A minibinder against a DUF3794 domain-containing protein

The binder covers a surface made mostly of beta strands on a DUF3794 domain-containing protein from a Bacillota bacterium. Hydrophobic side chains lie among small polar ones here, beside a strand edge whose backbone is open to hydrogen bonding. All structures and outcomes below are computed, so they are predictions of binding rather than measurements.

Target sequence: MYHRAYIETIPLQGVINTPVLSGSFVSSVNVTLSAAASAIVSKNMVVANLQCVAIENAIIFSLTFQEQITYMRTSDAAIVTEAFAIPYANVLSLPGTVAGMRCEIAAIITALTVSLTPPSTVTNNVTFTITASTDFPPPAAQDVDSNTFTNFTLT

Starting binder sequence: DDEFKGFKVADFKFEFEDDQDPLLKELIKGFQYKLENNEGNPEEIHSEYLREVAKLYEEKKKKKKQ

Here is the predicted structure of the unmutated complex.
Amino acid sequence: MYHRAYIETIPLQGVINTPVLSGSFVSSVNVTLSAAASAIVSKNMVVANLQCVAIENAIIFSLTFQEQITYMRTSDAAIVTEAFAIPYANVLSLPGTVAGMRCEIAAIITALTVSLTPPSTVTNNVTFTITASTDFPPPAAQDVDSNTFTNFTLT
Amino acid sequence: DDEFKGFKVADFKFEFEDDQDPLLKELIKGFQYKLENNEGNPEEIHSEYLREVAKLYEEKKKKKKQ
């Protein structure tokens, strides 16, 4: 079901306020390897399952950090790759939002530092940027001429 | 010399939370459980979770305002 508020019969002026904000986050998230490791060989992380919801003056977002860690297993020196899904959520302050606004969000990981606490705890320090915007529907109807709505070209 | 391929779900981290709130704790537990047990499309699980958290946030704001 598409956002019902977008079906307003009197589309306001074509000038739609779309607040856009970027925020940088640094977070420490841990994973536990399935075996004791003597060294971390490589790592990578990407964002998946990115979602958002608007509340008053903020956007709550969630995502999954999908990580692969390649390590040397202590018991036999084998090189092992293990994958993790790390669910994460936070809030981005965005003055002017109200509950029920649609939001769109993008995320980019800009840095990942991994450290091993033997035997098997890996601490990930993730730096990432969230870019968020909201549009339709306006929280309060404004009585304006709707003829600029014509170009639902949209997108 | 085993290589495992698959996502092991780690503990959820909600950085802007009041972890003293028992209702939020229950939501987090349910969310974590669904992800760990592959009980649905992950994007939909995230979306449902966010809607429930947003409801709690709005209710908490109303309580503070009276």

The 66-residue binder lays an extended loop, from F7 to F16, along the target strand running from A83 to V91. Its first helix touches target P87, and its second crosses the sheet from target N49 toward E56. Each variant is made from, and compared with, the best design so far, called the template.

K34R with H46K ranks far worse than the starting design. Binder K34, in the first helix, has no stable target contact, whereas H46, in the second, hydrogen bonds to target S62 and T64 and rests against N49, Q51 and L63. Losing that ring is a plausible cause, but the variant cannot be placed reliably on the target, and neither replacement is isolated.

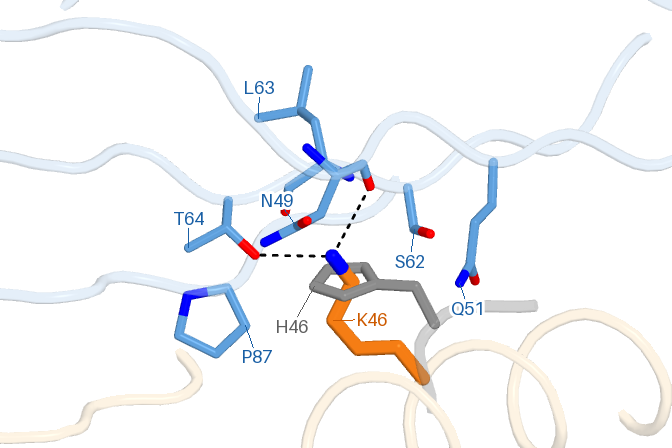
Binder H46K near target N49, Q51, S62 and T64, with the old side chain gray, the new one orange and target residues blue. Here and below, any dashes link polar atoms that lie close in one sampled model; only those that persist from model to model count as bonds in the text.

E43S with K65R ranks better and becomes the template. Both sit in the second helix. Binder E43 only leans on target N49, while the smaller serine also hydrogen bonds to it, and R65 keeps the lysine's salt bridge to target E56. Elsewhere, binder F4 gains contact with target T64 and A85, and binder K61 with target E56. The new hydrogen bond may help, though the credit belongs to the pair.

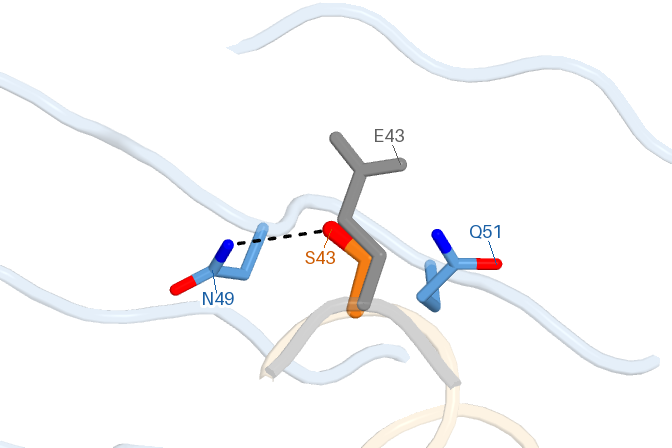
Binder E43S beside target N49 and Q51.

Combining H46V and Y49F, both in the second helix, gives a variant that ranks worse. Valine reaches only target Q51 and cannot make histidine's hydrogen bonds to S62 and T64. Binder position 49 just grazes target A89 with either ring, so the loss at 46 seems the likelier explanation.

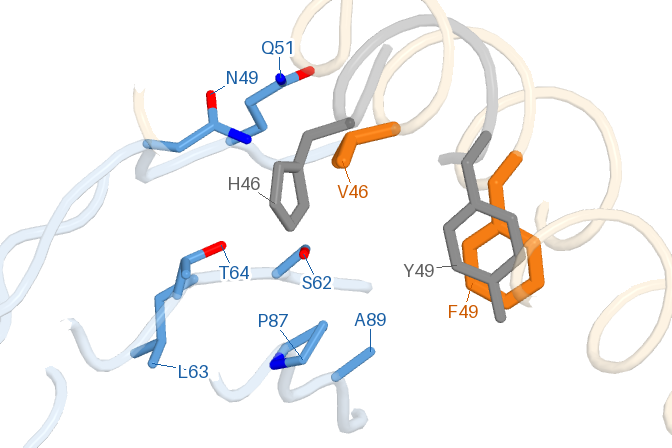
Binder H46V and Y49F with target Q51, S62, T64 and A89.

The variant carrying A10K and V53F ranks far worse. In the template, binder A10 pairs its backbone with target A85 and sits against I86, while binder V53, in the second helix, scarcely reaches target I60. Either larger side chain might crowd its surroundings, but there is no dependable model of this complex to show it.

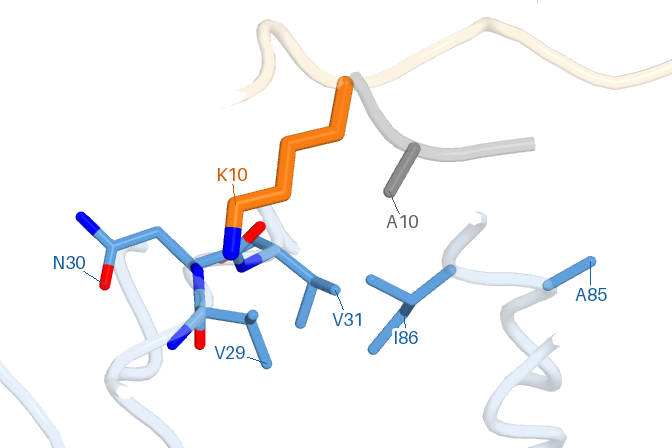
Binder A10K, laid onto the template's pose, near target V29, V31, A85 and I86.

D11V ranks about the same, and the template stays. Aspartate and valine at this loop position both only brush target I86 and P87, which may be why exchanging a charge for a hydrophobic group matters so little.

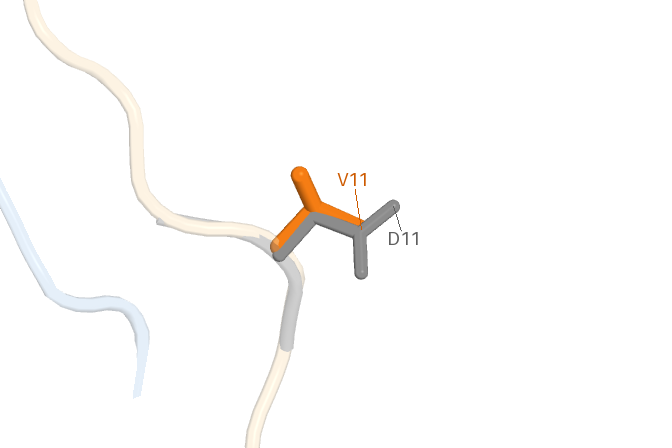
The D11V replacement in the binder.

With F7R and F31K, the design ranks worse. Binder F7 spreads over target Q66, A83, F84 and A85, of which arginine retains only A83. Binder F31 meets target P87, whereas lysine finds no lasting partner. Although binder H46 gains contact with P87, flexible charged chains appear to be poor substitutes for one or both rings.

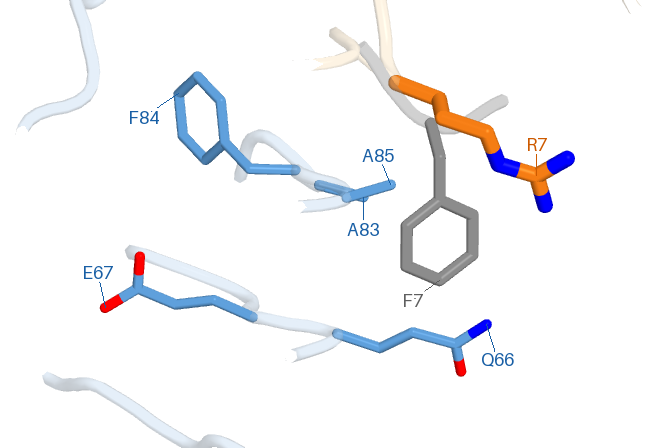
Binder F7R against target Q66, A83, F84 and A85.

E3F together with K13E ranks worse. Binder E3, near the N terminus, hydrogen bonds to target N49, and phenylalanine has no steady contact in its place. Glutamate at 13 keeps the backbone pairing and the contacts with target V29 and Y88, but cannot donate lysine's hydrogen bond to the S28 backbone. The bond from binder E15 to target S27 also goes, so several polar losses may contribute.

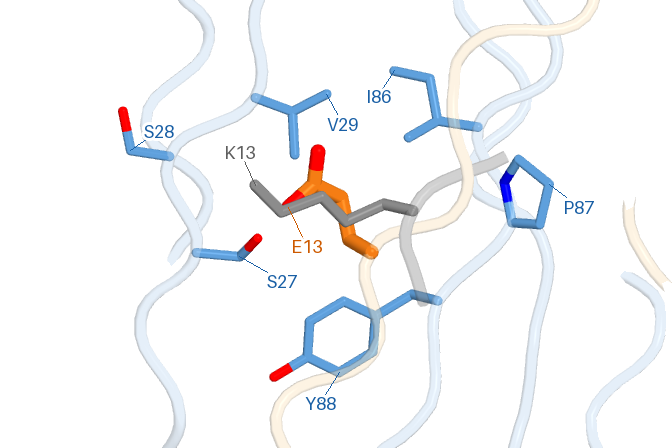
Binder K13E near target S27, S28, V29 and Y88.

Pairing L35R with S43T makes the design rank far worse. Binder L35, in the first helix, lies against target P87, and S43 hydrogen bonds to target N49. Arginine would bring charge to a nonpolar contact and threonine would add a methyl group near N49, but the variant's placement is too uncertain to tell which matters.

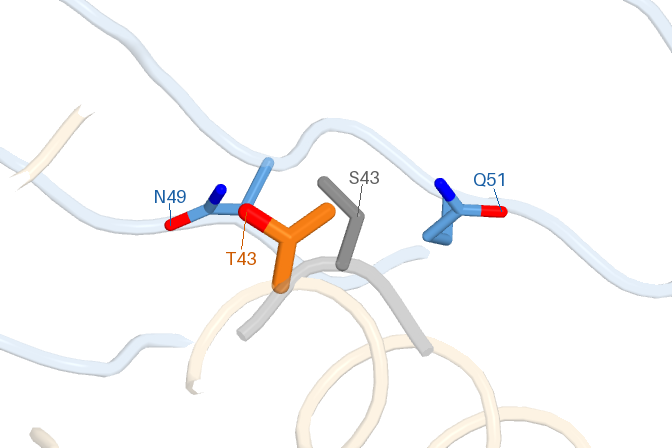
Binder S43T, superimposed on the template's pose, beside target N49 and Q51.

On its own, A10I ranks worse. Isoleucine preserves alanine's backbone bond to target A85 and its contact with I86, and adds packing against V31, F84 and A85. Further along the loop, however, binder E15 loses a hydrogen bond to target Y88. The added bulk may disturb how the loop lies along the strand.

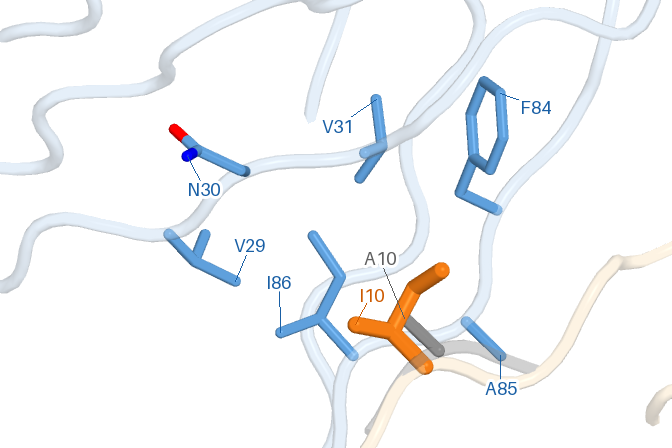
Binder A10I among target V31, F84, A85 and I86.

F4T with H46R ranks far worse. In the N-terminal loop, binder F4 covers target N49, T64 and A85, while threonine hardly reaches A85. Arginine at 46 bonds to the target N49 backbone instead of S62 and T64. Binder S43 switches its hydrogen bond from target N49 to Q51, and binder F31 leaves target P87, suggesting that the helices sit differently.

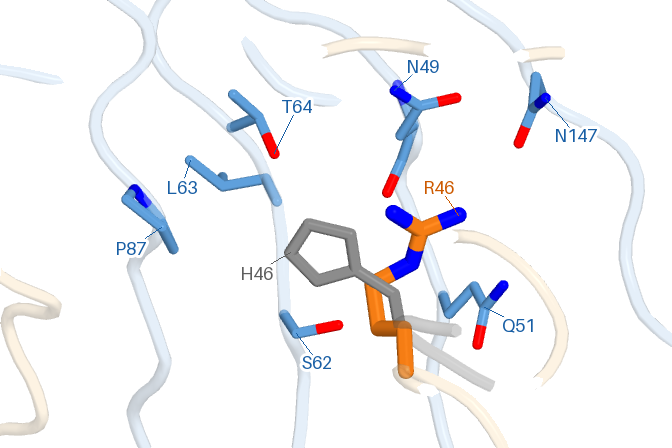
Binder H46R with target N49, Q51, S62 and T64.

The single replacement F14V ranks better and is carried into the template. Phenylalanine and valine at this loop position both rest on target A89, so the contacts do not explain the gain. One possibility is that valine's preference for an extended backbone suits a segment paired with a target strand.

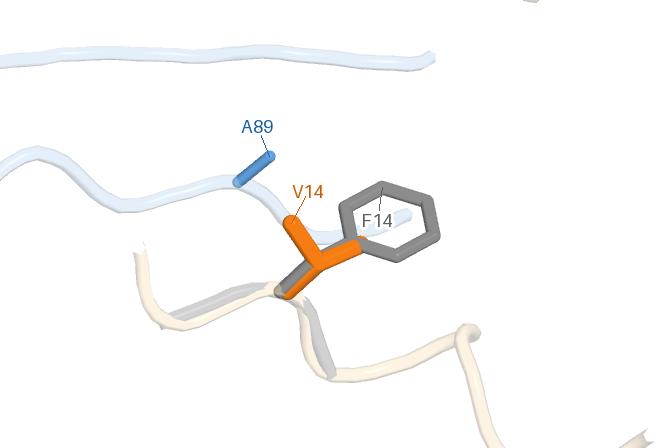
Binder F14V next to target A89.

Made alone, F4T leaves the ranking about level and is not kept. The ring's packing against target T64 and A85 gives way to glancing contact with N49 and A85, so it seems dispensable. Although the template has since changed, this points to H46R as the main liability in the earlier pair.

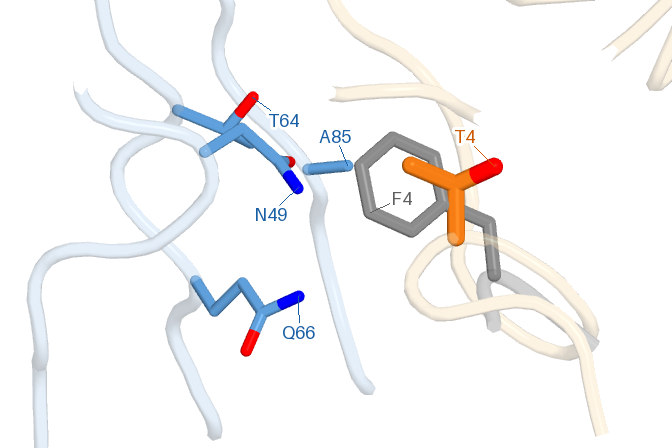
Binder F4T near target N49, T64, Q66 and A85.

A10Y ranks worse. Tyrosine keeps the backbone bond to target A85, reaches V31 and F84, and hydrogen bonds to the T32 backbone. It gives up alanine's contact with target I86, and binder K13 comes away from target V29. As with isoleucine, a larger residue seems to gain local contacts at a cost to the rest of the loop.

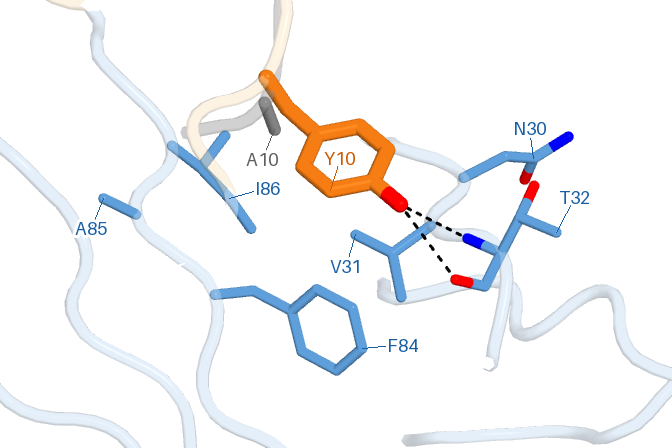
Binder A10Y beside target V31, T32, F84 and I86.

F4L plus Y49F ranks better, and both join the template. Leucine only skims target Q66 and A85, where phenylalanine lay against T64 and A85. Binder position 49 loses its hydroxyl and remains at the fringe of target A89. No added contact accounts for the gain, which could reflect packing within the binder and cannot be assigned to either replacement.

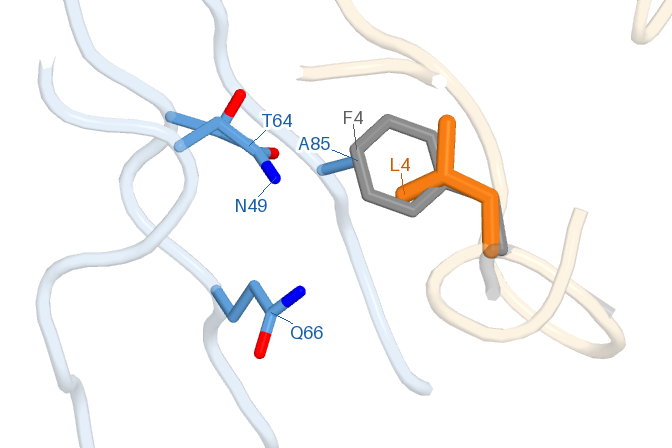
Binder F4L with target N49, T64, Q66 and A85.

When H46K is combined with V53A, the variant ranks far worse. Lysine hydrogen bonds to target N49, T64 and the L63 backbone, but lacks histidine's bond to S62 and most of its packing. Binder F31 also loses target P87. Binder position 53 is marginal to target I60 before and after, making the lysine the likelier cause, though alanine might weaken the binder's own core.

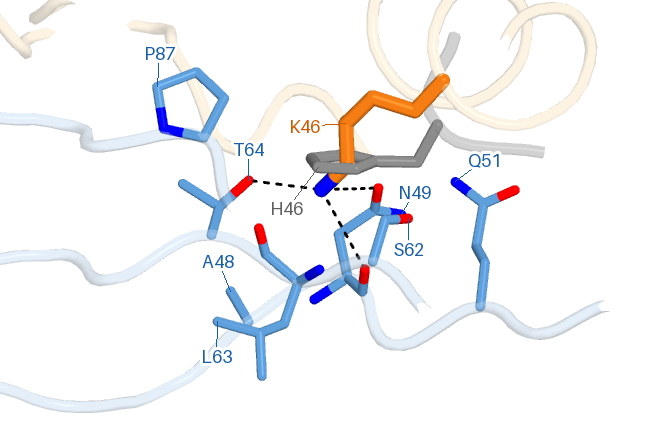
Binder H46K among target N49, S62, L63 and T64.

L4H with S43Q ranks worse. Histidine settles against target A85, which leucine only skimmed. Glutamine keeps a hydrogen bond to target N49 and extends to Q51, while binder S47 loses its own contact with Q51. The longer side chain may displace its neighbour, but the contacts give no clear explanation.

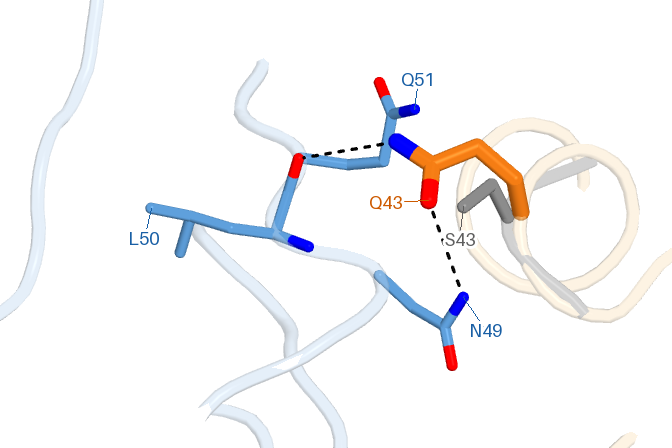
Binder S43Q beside target N49, L50 and Q51.

The combination of K13Q and H46K ranks far worse. Glutamine retains the backbone pairing and contact with target Y88, but loses S28 and V29. Lysine at 46 bonds to target N49 and T64 without histidine's packing or its bond to S62. Binder V14, E15 and F31 also lose contacts. Both replacements may contribute, and the result matches the other variants containing H46K.

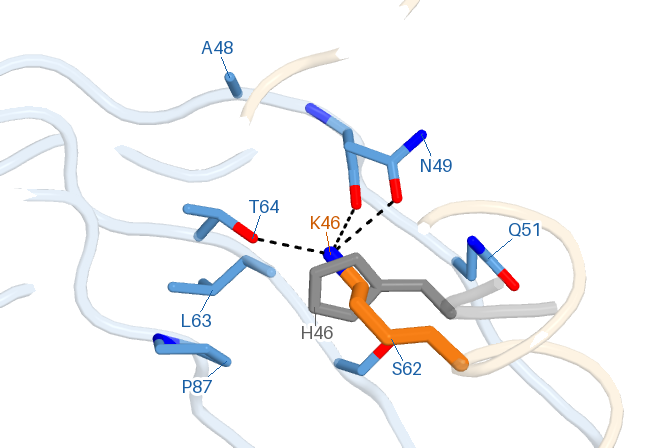
Binder H46K near target N49, Q51, S62 and T64.

The best design overall carries F4L, F14V, E43S, Y49F and K65R. It ranks far better than the start, and its interface is predicted with confidence.

Final binder sequence: DDELKGFKVADFKVEFEDDQDPLLKELIKGFQYKLENNEGNPSEIHSEFLREVAKLYEEKKKKKRQ

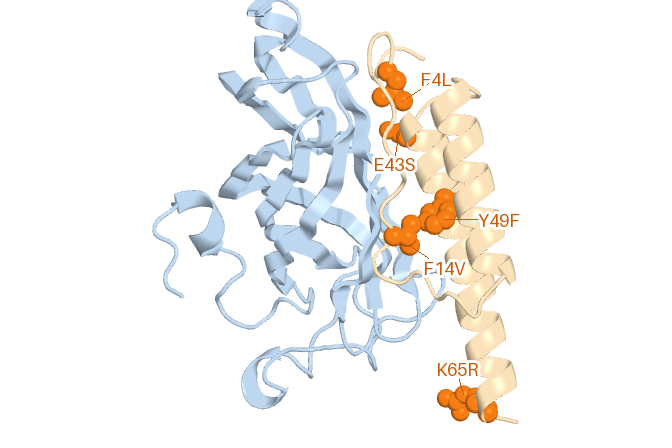
The final complex, with the target pale blue, the binder pale orange and side chains that differ from the start as orange spheres.

The predictions favor a binder whose extended loop pairs its backbone with target A83, A85, P87 and A89. Along that loop they favor a small alanine at 10, a lysine at 13 that reaches the target S28 backbone, and valine over phenylalanine at 14. Binder F7, F12 and F16 supply aromatic packing, E15 hydrogen bonds to target S27 and Y88, and hydrophobic F31 and L35 cover target P87.

On the second helix, the favored arrangement has a small serine at 43 beside target N49 and a histidine at 46, whose ring combines packing with hydrogen bonds to target S62 and T64. Binder L50, A54 and Y57 cover the hydrophobic patch around target V53, I55 and I60, and binder K61 forms a salt bridge with target E56, though none of these four is varied.

The predictions argue against bulk at binder position 10, even when it adds contacts. They also disfavor replacing H46 or K13, enlarging S43, and putting charge at 7, 31 or 35, although that evidence comes entirely from paired replacements. Binder positions 4 and 11 appear more tolerant of change.